An exposed phenylalanine on a helix of the target is the most distinctive feature of the site studied here: a broad aromatic face with an arginine close by in sequence. The target was ribonuclease PH from Bifidobacterium, an enzyme that trims the 3′ ends of transfer RNA precursors, and the binder was an 80-residue minibinder. Structures and outcomes alike were computed, not measured: each effect came from comparing how a structure prediction model scored the interfaces.

Target sequence: MNDENTLWTYQLNPFHLPGMQGRIALGTCGLVVPVTINCYYREAPETYAPEFCKRHSFIVCRLACMLVDAIRGRGVTEMMRRHLSQECIERIEFMWELMRSYECTSQSGIVDDHIKRFPTVPRWMEVSLVSNDRIEYNVNVDVGKSVFHSTLVFRKRASKWVAVHADVG

Starting binder sequence: MTKEEKLAKIKKQLDVEWDDYVKKSNQVYEKMKRALKKAGKKNLKKRIQVLIDYRSGMARVRNEYFRAMRRLHKQLEALS

Folding the sequences together gives this model.
Amino acid sequence: MNDENTLWTYQLNPFHLPGMQGRIALGTCGLVVPVTINCYYREAPETYAPEFCKRHSFIVCRLACMLVDAIRGRGVTEMMRRHLSQECIERIEFMWELMRSYECTSQSGIVDDHIKRFPTVPRWMEVSLVSNDRIEYNVNVDVGKSVFHSTLVFRKRASKWVAVHADVG
Amino acid sequence: MTKEEKLAKIKKQLDVEWDDYVKKSNQVYEKMKRALKKAGKKNLKKRIQVLIDYRSGMARVRNEYFRAMRRLHKQLEALS
């Protein structure tokens, strides 16, 4: 795989609270996901290295797609289990139970055909660096013509970032 | 008010907005669970409507939260 996910534009504004703009390259097909990072904690901009922001945003972009896949029946992955709290996993599993009931209706198939046939495609990501121990992600994900919004909030606990909130709406 | 006091107030408001989001999102989730119980497993039309209502409610709560966060970010920028 070529390292196209290194496309990252870093912009500091010395007269305003700093932010970063970047792009994450996914796979070999050249799909590029724009990322906006907003810094809310004044002391935090020097704490968050651009390399960490790139790596964590890449991981979370994949997690956001996995959340959408999980609620449409593709299961909870090991990556999700490593990064999400048990409470988050339980909420996602409950959402799959609701979606499974919908699929079992044998309705016209409009939703089932649409959601099952098309891949998840992340379109953009917004990141909020709220404090030294809280990062918030909002990821827009397409499945065909349907749009899902994955929201993940990570807290730092014992030097590990864990999602304490995860929702797909 | 000093710059430091304004910053502290904004930082407190960030926590208030997060707590409000968590409260409202949990209310939407619990409302969805109650509606599913009332609908029962066999009434698929009602269950689909519960899903639609849940997604709409969560979108509203999320949009409200991010609008508030963008407002606070703008206030932080003004202090720079």

The phenylalanine is Phe94 of the target, and the arginine is Arg91. In the starting model, binder residues Tyr29, Met32, Lys33 and Leu36, all on helix 1, lay against Phe94. Helix 2 of the binder ran from the target's helical region, near Tyr102, to its loop at Tyr40. Each mutant below carried one replacement in the incumbent, the best design up to that point.

### Mutant 1: leucine 14 to aspartate

Within the binder, the leucine 14 to aspartate replacement was predicted to decrease affinity for the target greatly, and the starting design remained the incumbent. Leu14, on helix 1, had packed against the target's Tyr40. The model of the mutant was too uncertain for the contacts of Asp14 to be read. A plausible reason is that a charged side chain was a poor substitute for a nonpolar one beside an aromatic ring.

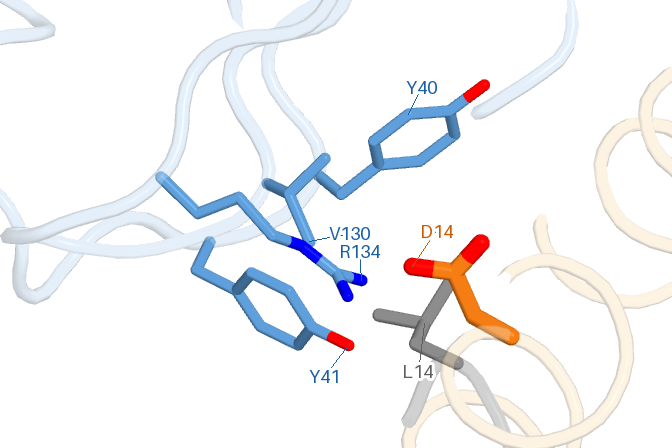
Leucine 14 to aspartate, with the old side chain in gray, the new one in orange and target residues Tyr40, Tyr41, Val130 and Arg134 in blue. Each close-up shows one of several predicted models, with close polar atoms joined by dashes; some don't hold up in repeat predictions, and the text doesn't count them.

### Mutant 2: tyrosine 21 to glutamine

In short, the tyrosine 21 to glutamine mutant was predicted to bind the target worse, and the incumbent was kept. Tyr21, on helix 1, had both hydrogen-bonded to and packed on the target's His165. Gln21 kept the hydrogen bond but not the packing, and the binder's Trp18 also lost its contact with His165. The loss probably reflected the missing aromatic ring, since the polar contact survived.

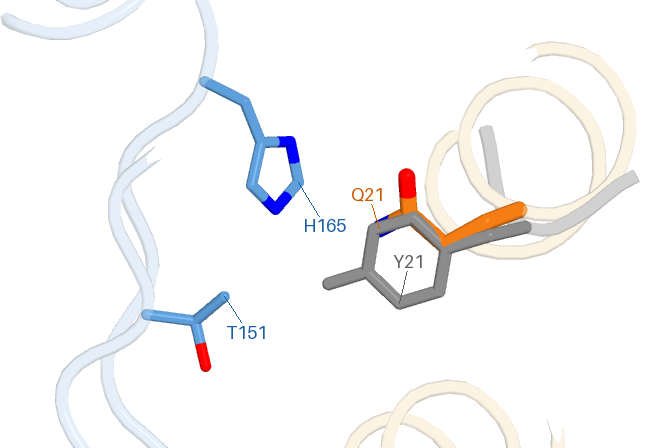
Tyrosine 21 to glutamine, shown with target residues Thr151 and His165.

### Mutant 3: methionine 58 to arginine

With methionine 58 to arginine, the association of the binder with the target was predicted to improve, and this mutant became the incumbent. Met58, on helix 2, had made little contact with the target's Asp167. Arg58 packed on that residue and formed a salt bridge with it, while the binder's Arg62 gained a hydrogen bond to His149. Pairing opposite charges at a previously underused position is the likely reason.

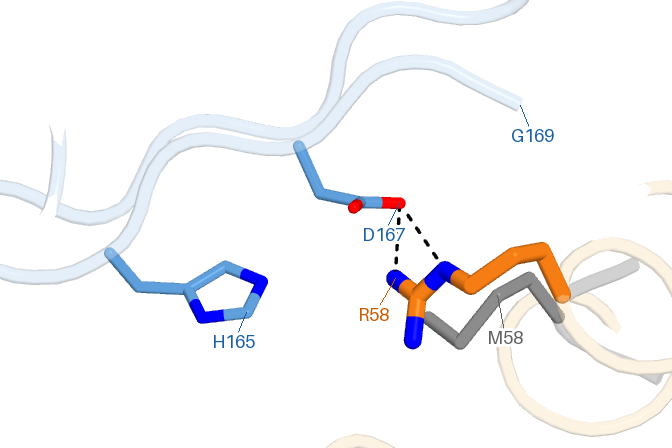
Methionine 58 to arginine, shown with target residues His165, Asp167 and Gly169.

### Mutant 4: histidine 73 to tyrosine

Relative to the incumbent, histidine 73 to tyrosine was predicted to make the binder a much poorer one, and it was not carried forward. His73, on helix 2, had packed on the target's Asn38 and Tyr40 and hydrogen-bonded to the backbone of Cys39. Tyr73 packed on Pro18, Asn38, Cys39 and Tyr40, but its hydrogen bond moved to the backbone of Pro18. The wider packing does not explain so large a loss; the larger side chain may have suited this spot less well.

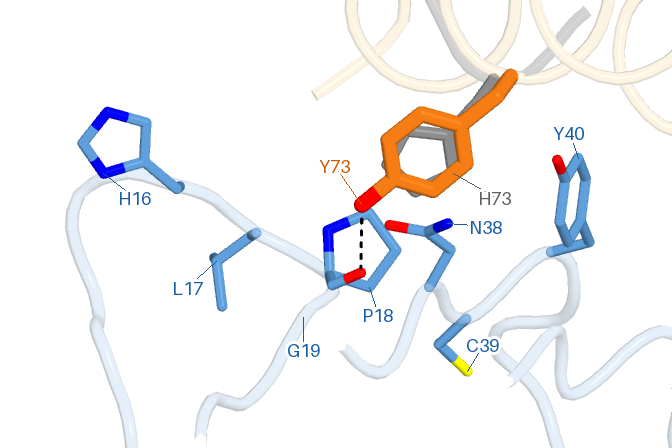
Histidine 73 to tyrosine, shown with target residues His16, Leu17, Pro18, Gly19, Asn38, Cys39 and Tyr40.

### Mutant 5: isoleucine 48 to leucine

Within the binder, the isoleucine 48 to leucine replacement was predicted to leave affinity for the target about the same, so the incumbent stood. Residue 48, on helix 2, packed on the target's Tyr102 before and after. The two side chains are nonpolar and equal in size, which probably accounts for the small effect.

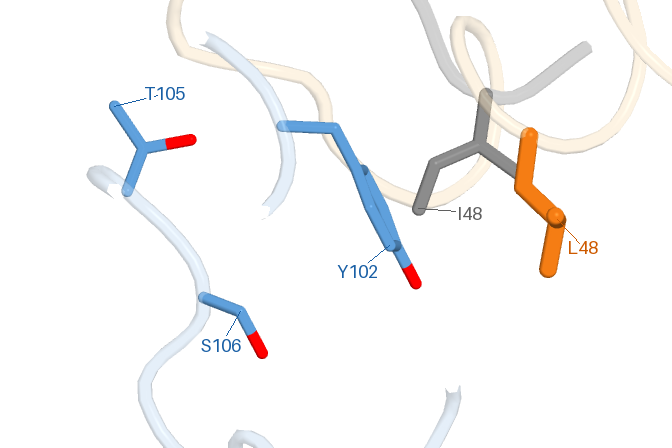
Isoleucine 48 to leucine, shown with target residues Tyr102, Thr105 and Ser106.

### Mutant 6: leucine 7 to isoleucine

The leucine 7 to isoleucine mutant was predicted to bind the target worse, and the incumbent was retained. Residue 7, near the start of helix 1, had no steady contact with the target in either form. Elsewhere, the binder's Arg62 lost its hydrogen bond to His149 and Leu76 lost its packing on Leu17. How a replacement away from the interface led to this result is not explained by the contacts.

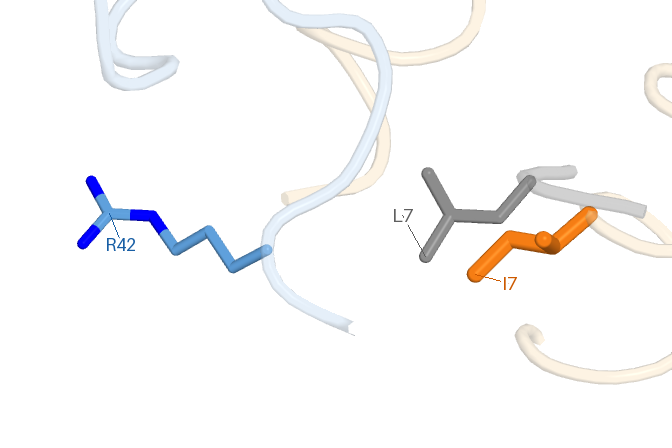
Leucine 7 to isoleucine, shown with target residue Arg42.

### Mutant 7: arginine 47 to alanine

With arginine 47 to alanine, the association with the target was predicted to hold at about the same level, and the incumbent stayed in place. Arg47, on helix 2, had hydrogen-bonded to the target's Ser101. Ala47 gave up that bond and packed on Tyr102 instead. Binder residues Leu44 and Leu51 gained target contacts while Met32, Leu36 and Ile48 each lost one, so nonpolar packing may have offset the lost polar contact.

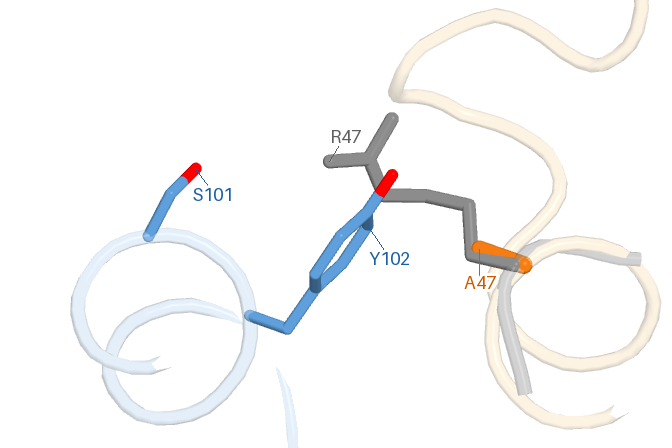
Arginine 47 to alanine, shown with target residues Ser101 and Tyr102.

### Mutant 8: phenylalanine 66 to glutamine

Relative to the incumbent, phenylalanine 66 to glutamine was predicted to give a roughly equivalent binder, and it was not adopted. Phe66, on helix 2, had packed on the target's Asn138 and Thr151, both on strands. Gln66 hydrogen-bonded to Asn138 instead. With polar neighbors on the target, a polar side chain may have served about as well as an aromatic one, although several contacts elsewhere also shifted.

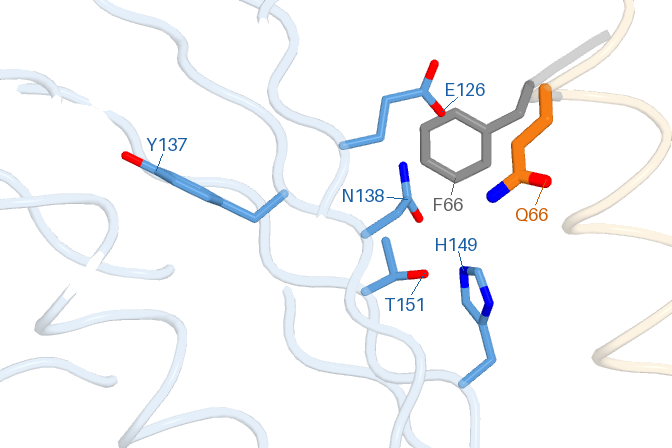
Phenylalanine 66 to glutamine, shown with target residues Glu126, Tyr137, Asn138, His149 and Thr151.

### Mutant 9: methionine 32 to glutamate

Within the binder, the methionine 32 to glutamate replacement was predicted to increase affinity for the target, and this mutant became the incumbent. Met32, on helix 1, had packed on the target's Phe94 and Leu98; Glu32 kept only Phe94. Elsewhere, the binder's Ser25 gained a hydrogen bond to Arg91, Arg47 a salt bridge with Glu97, and Val50 packing on Leu98, while Tyr54 and Arg62 each lost a hydrogen bond. The gain may owe more to these distant changes than to Glu32's own contacts, but the model does not settle it.

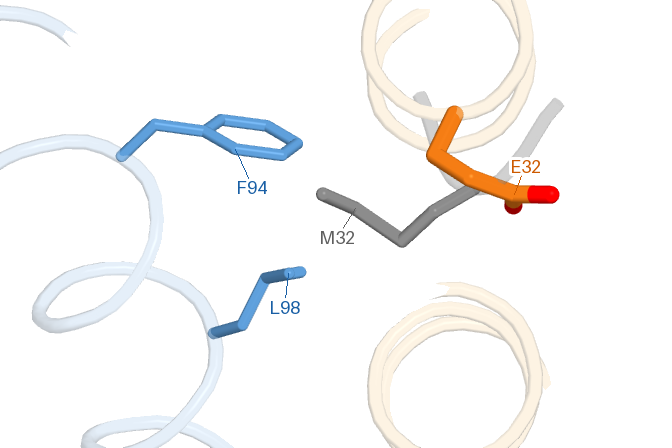
Methionine 32 to glutamate, shown with target residues Phe94 and Leu98.

### Mutant 10: isoleucine 48 to leucine, in the new incumbent

The isoleucine 48 to leucine mutant, now built on the Glu32 design, was predicted to bind the target about as well as the incumbent, which was kept. Ile48 had packed on the target's Tyr102 and Thr105, and Leu48 kept only Tyr102. As before, the close similarity of the two nonpolar side chains is the likely reason that little changed.

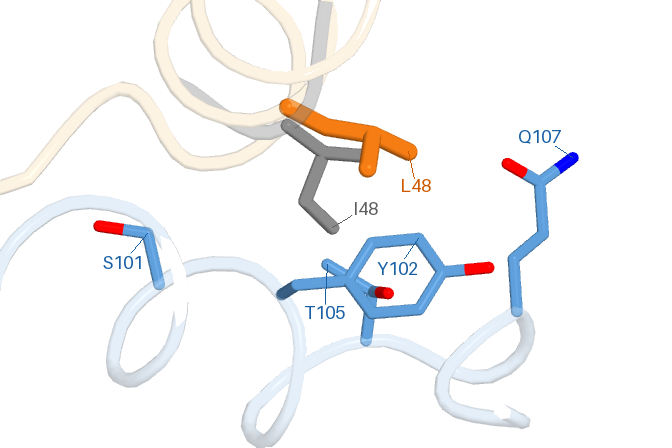
Isoleucine 48 to leucine in the Glu32 design, shown with target residues Ser101, Tyr102, Thr105 and Gln107.

### Mutant 11: tyrosine 29 to lysine

With tyrosine 29 to lysine, the association with the target was predicted to deteriorate severely, and the incumbent remained. Tyr29, on helix 1, had packed on the target's Arg91 and Phe94. Lys29 held no steady contact, and the binder's Ser25 and Asn26 lost their hydrogen bonds to Arg91, as Glu32 lost its packing on Phe94. The likely reason is that lysine has no aromatic ring to set against Phe94.

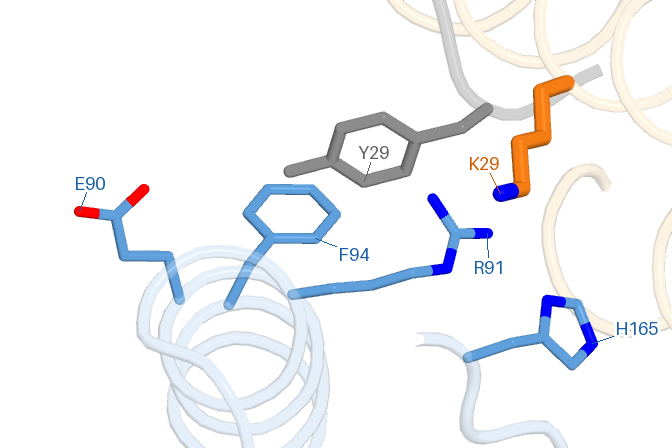
Tyrosine 29 to lysine, shown with target residues Glu90, Arg91, Phe94 and His165.

### Mutant 12: glutamate 77 to lysine

Relative to the incumbent, glutamate 77 to lysine was predicted to make an about equivalent binder, and it was not carried forward. Glu77, near the end of helix 2, had packed on the target's Leu17, and Lys77 made only slight contact there. Because Leu17 is uncharged, reversing the charge opposite it may have mattered little.

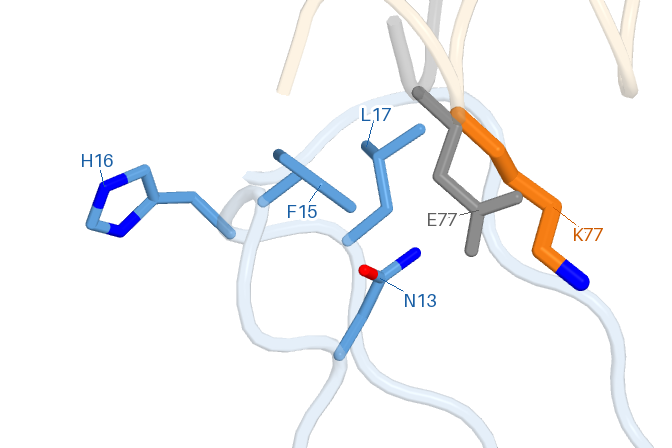
Glutamate 77 to lysine, shown with target residues Asn13, Phe15, His16 and Leu17.

### Mutant 13: tryptophan 18 to tyrosine

Within the binder, the tryptophan 18 to tyrosine replacement was predicted to increase affinity for the target, and this mutant became the incumbent. Trp18, on helix 1, had packed on the target's Arg134, Val153 and His165. Tyr18 kept the first two and released His165, while the binder's Arg58 gained packing on Val168. The smaller aromatic side chain may simply have fitted better.

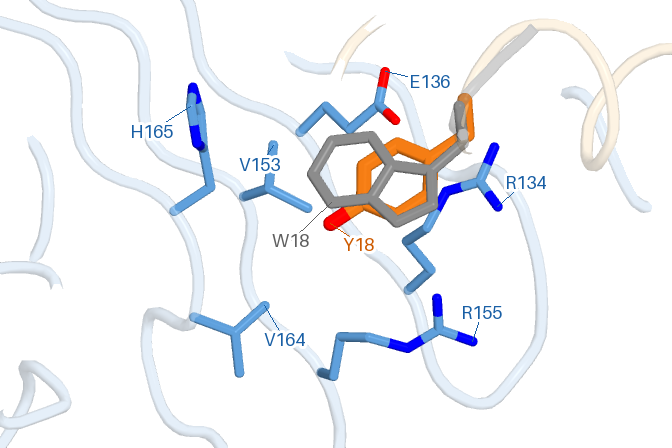
Tryptophan 18 to tyrosine, shown with target residues Arg134, Glu136, Val153, Arg155, Val164 and His165.

### Mutant 14: arginine 62 to threonine

The arginine 62 to threonine mutant was predicted to bind the target about the same, and the incumbent was kept. Arg62, on helix 2, had packed on the target's His149. The shorter Thr62 lost that contact and came only marginally near Thr151 and Asp167. The arginine's contact therefore seems to have contributed little.

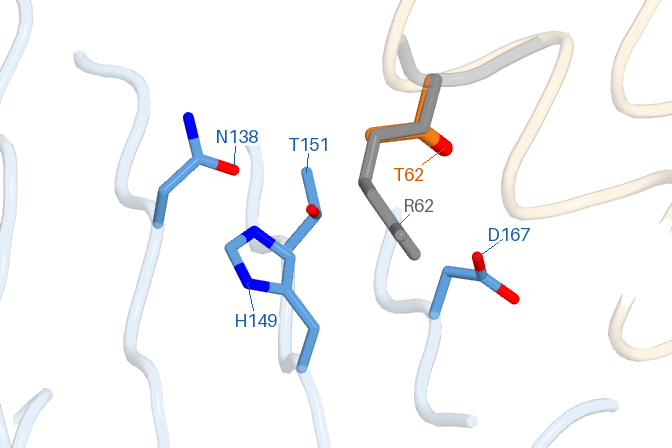
Arginine 62 to threonine, shown with target residues Asn138, His149, Thr151 and Asp167.

### Mutant 15: tyrosine 18 to lysine

With tyrosine 18 to lysine, the association with the target was predicted to deteriorate greatly, and Tyr18 was retained in the incumbent. Tyr18 had packed on the target's Arg134 and Val153. In the mutant the binder sat differently on the target, and Lys18 packed on Tyr41. Repulsion between lysine and Arg134, both positively charged, may have disfavored the original placement.

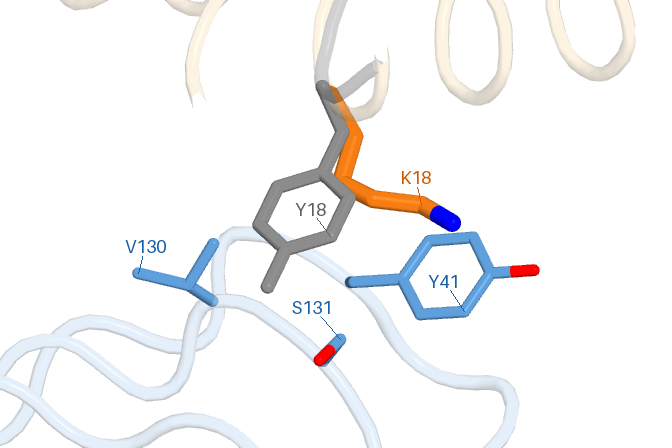
Tyrosine 18 to lysine, with the old binder laid onto the new pose and target residues Tyr41, Val130 and Ser131 drawn.

### Mutant 16: tyrosine 65 to arginine

Relative to the incumbent, tyrosine 65 to arginine was predicted to make a broadly equivalent binder, and it was not adopted. Tyr65, on helix 2, had packed on and hydrogen-bonded to the target's Glu136. Arg65 formed a salt bridge with Glu136 but also lay close to the like-charged Arg134. Attraction to one and repulsion from the other may have roughly cancelled.

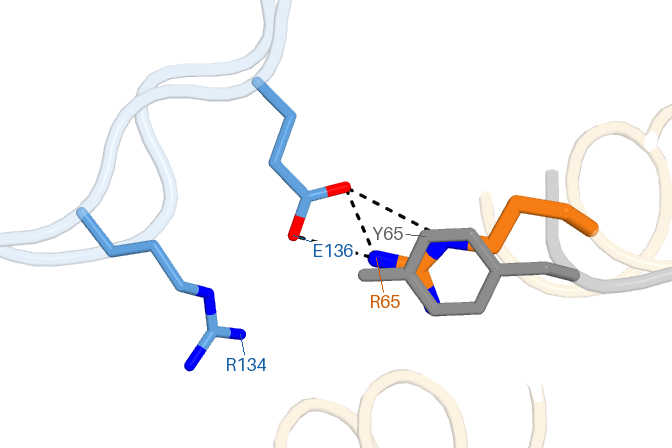
Tyrosine 65 to arginine, shown with target residues Arg134 and Glu136.

### Mutant 17: tyrosine 54 to aspartate

Within the binder, the tyrosine 54 to aspartate replacement was predicted not to alter affinity for the target appreciably, and the incumbent stood. Tyr54, on helix 2, had packed on the target's Phe94, Met95 and Leu98; Asp54 kept only Leu98. The binder's Ser25 also lost its hydrogen bond to Arg91, while Phe66 gained packing on Glu136. These contacts do not explain why so much lost packing cost so little.

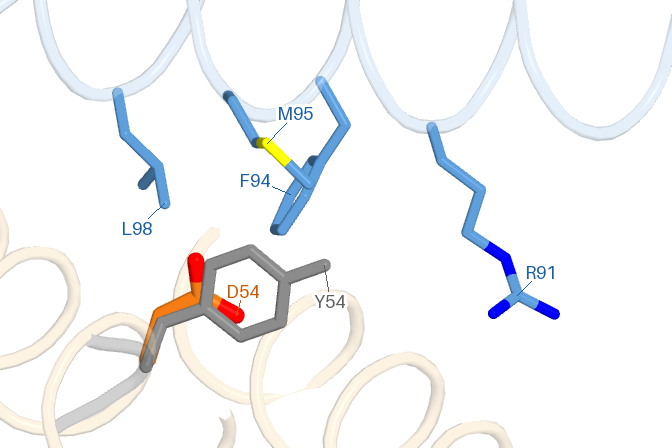
Tyrosine 54 to aspartate, shown with target residues Arg91, Phe94, Met95 and Leu98.

### Mutant 18: serine 80 to tryptophan

The serine 80 to tryptophan mutant was predicted to bind the target about the same, so the incumbent was unchanged. Ser80, the binder's last residue, had packed on the target's His16. Trp80 spread over Leu17, Pro18, Cys39, Tyr40, Tyr41 and Arg42. The contacts do not show why this broader packing brought no clear gain; a flexible chain end may have limited its value.

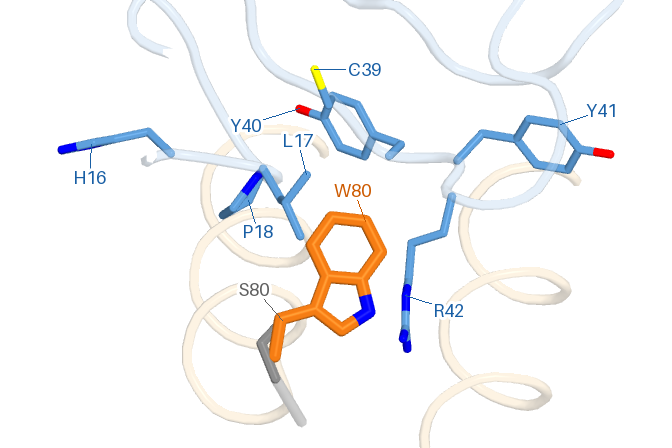
Serine 80 to tryptophan, shown with target residues His16, Leu17, Pro18, Cys39, Tyr40, Tyr41 and Arg42.

### The final design

The best design overall was the starting sequence with methionine 58 to arginine, methionine 32 to glutamate and tryptophan 18 to tyrosine. It was predicted to be a far better binder than the start.

Final binder sequence: MTKEEKLAKIKKQLDVEYDDYVKKSNQVYEKEKRALKKAGKKNLKKRIQVLIDYRSGRARVRNEYFRAMRRLHKQLEALS

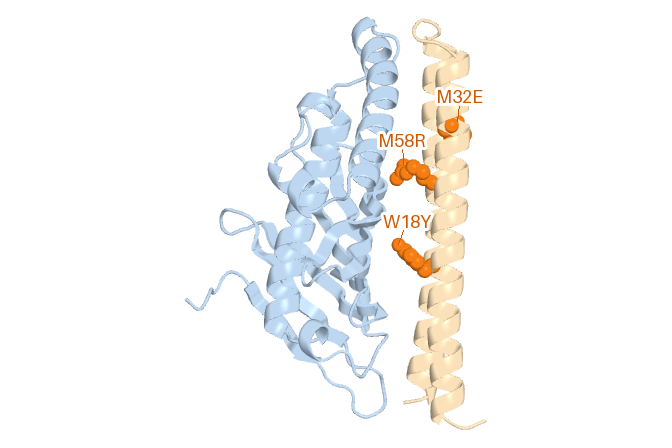
The whole final complex, with the target in pale blue, the binder in pale orange and the side chains that differ from the start as orange spheres.

### What this target wants from a binder

The predictions favor an aromatic face on helix 1 of the binder. Tyrosine at 29 suited the target's Phe94 and Arg91, and lysine there was strongly disfavored. At 18, beside Arg134 and Val153, tyrosine was preferred to tryptophan, and lysine was again strongly disfavored. At 21, tyrosine served His165 better than glutamine, which kept only the hydrogen bond. Position 14, facing Tyr40, called for a nonpolar side chain and not aspartate.

Charge helped where it had a partner: arginine at 58 matched Asp167. Glutamate at 32 was also favored, though its own contacts do not say why. Histidine at 73 was much preferred to tyrosine beside Cys39 and Tyr40, so added bulk is best avoided there. Leucine at 7 was preferred to isoleucine, for reasons the interface does not reveal.

Other positions were forgiving of the replacements tried: 48, 54, 62, 65, 66, 77 and 80 could change with little predicted effect. So could 47, although it was tested before its salt bridge with Glu97 appeared. Extra contact alone was a poor guide, as positions 73 and 80 showed. The predictions favor keeping the aromatic and nonpolar anchors on helix 1, matching Asp167 with a positive charge, and keeping lysine away from positions 18 and 29.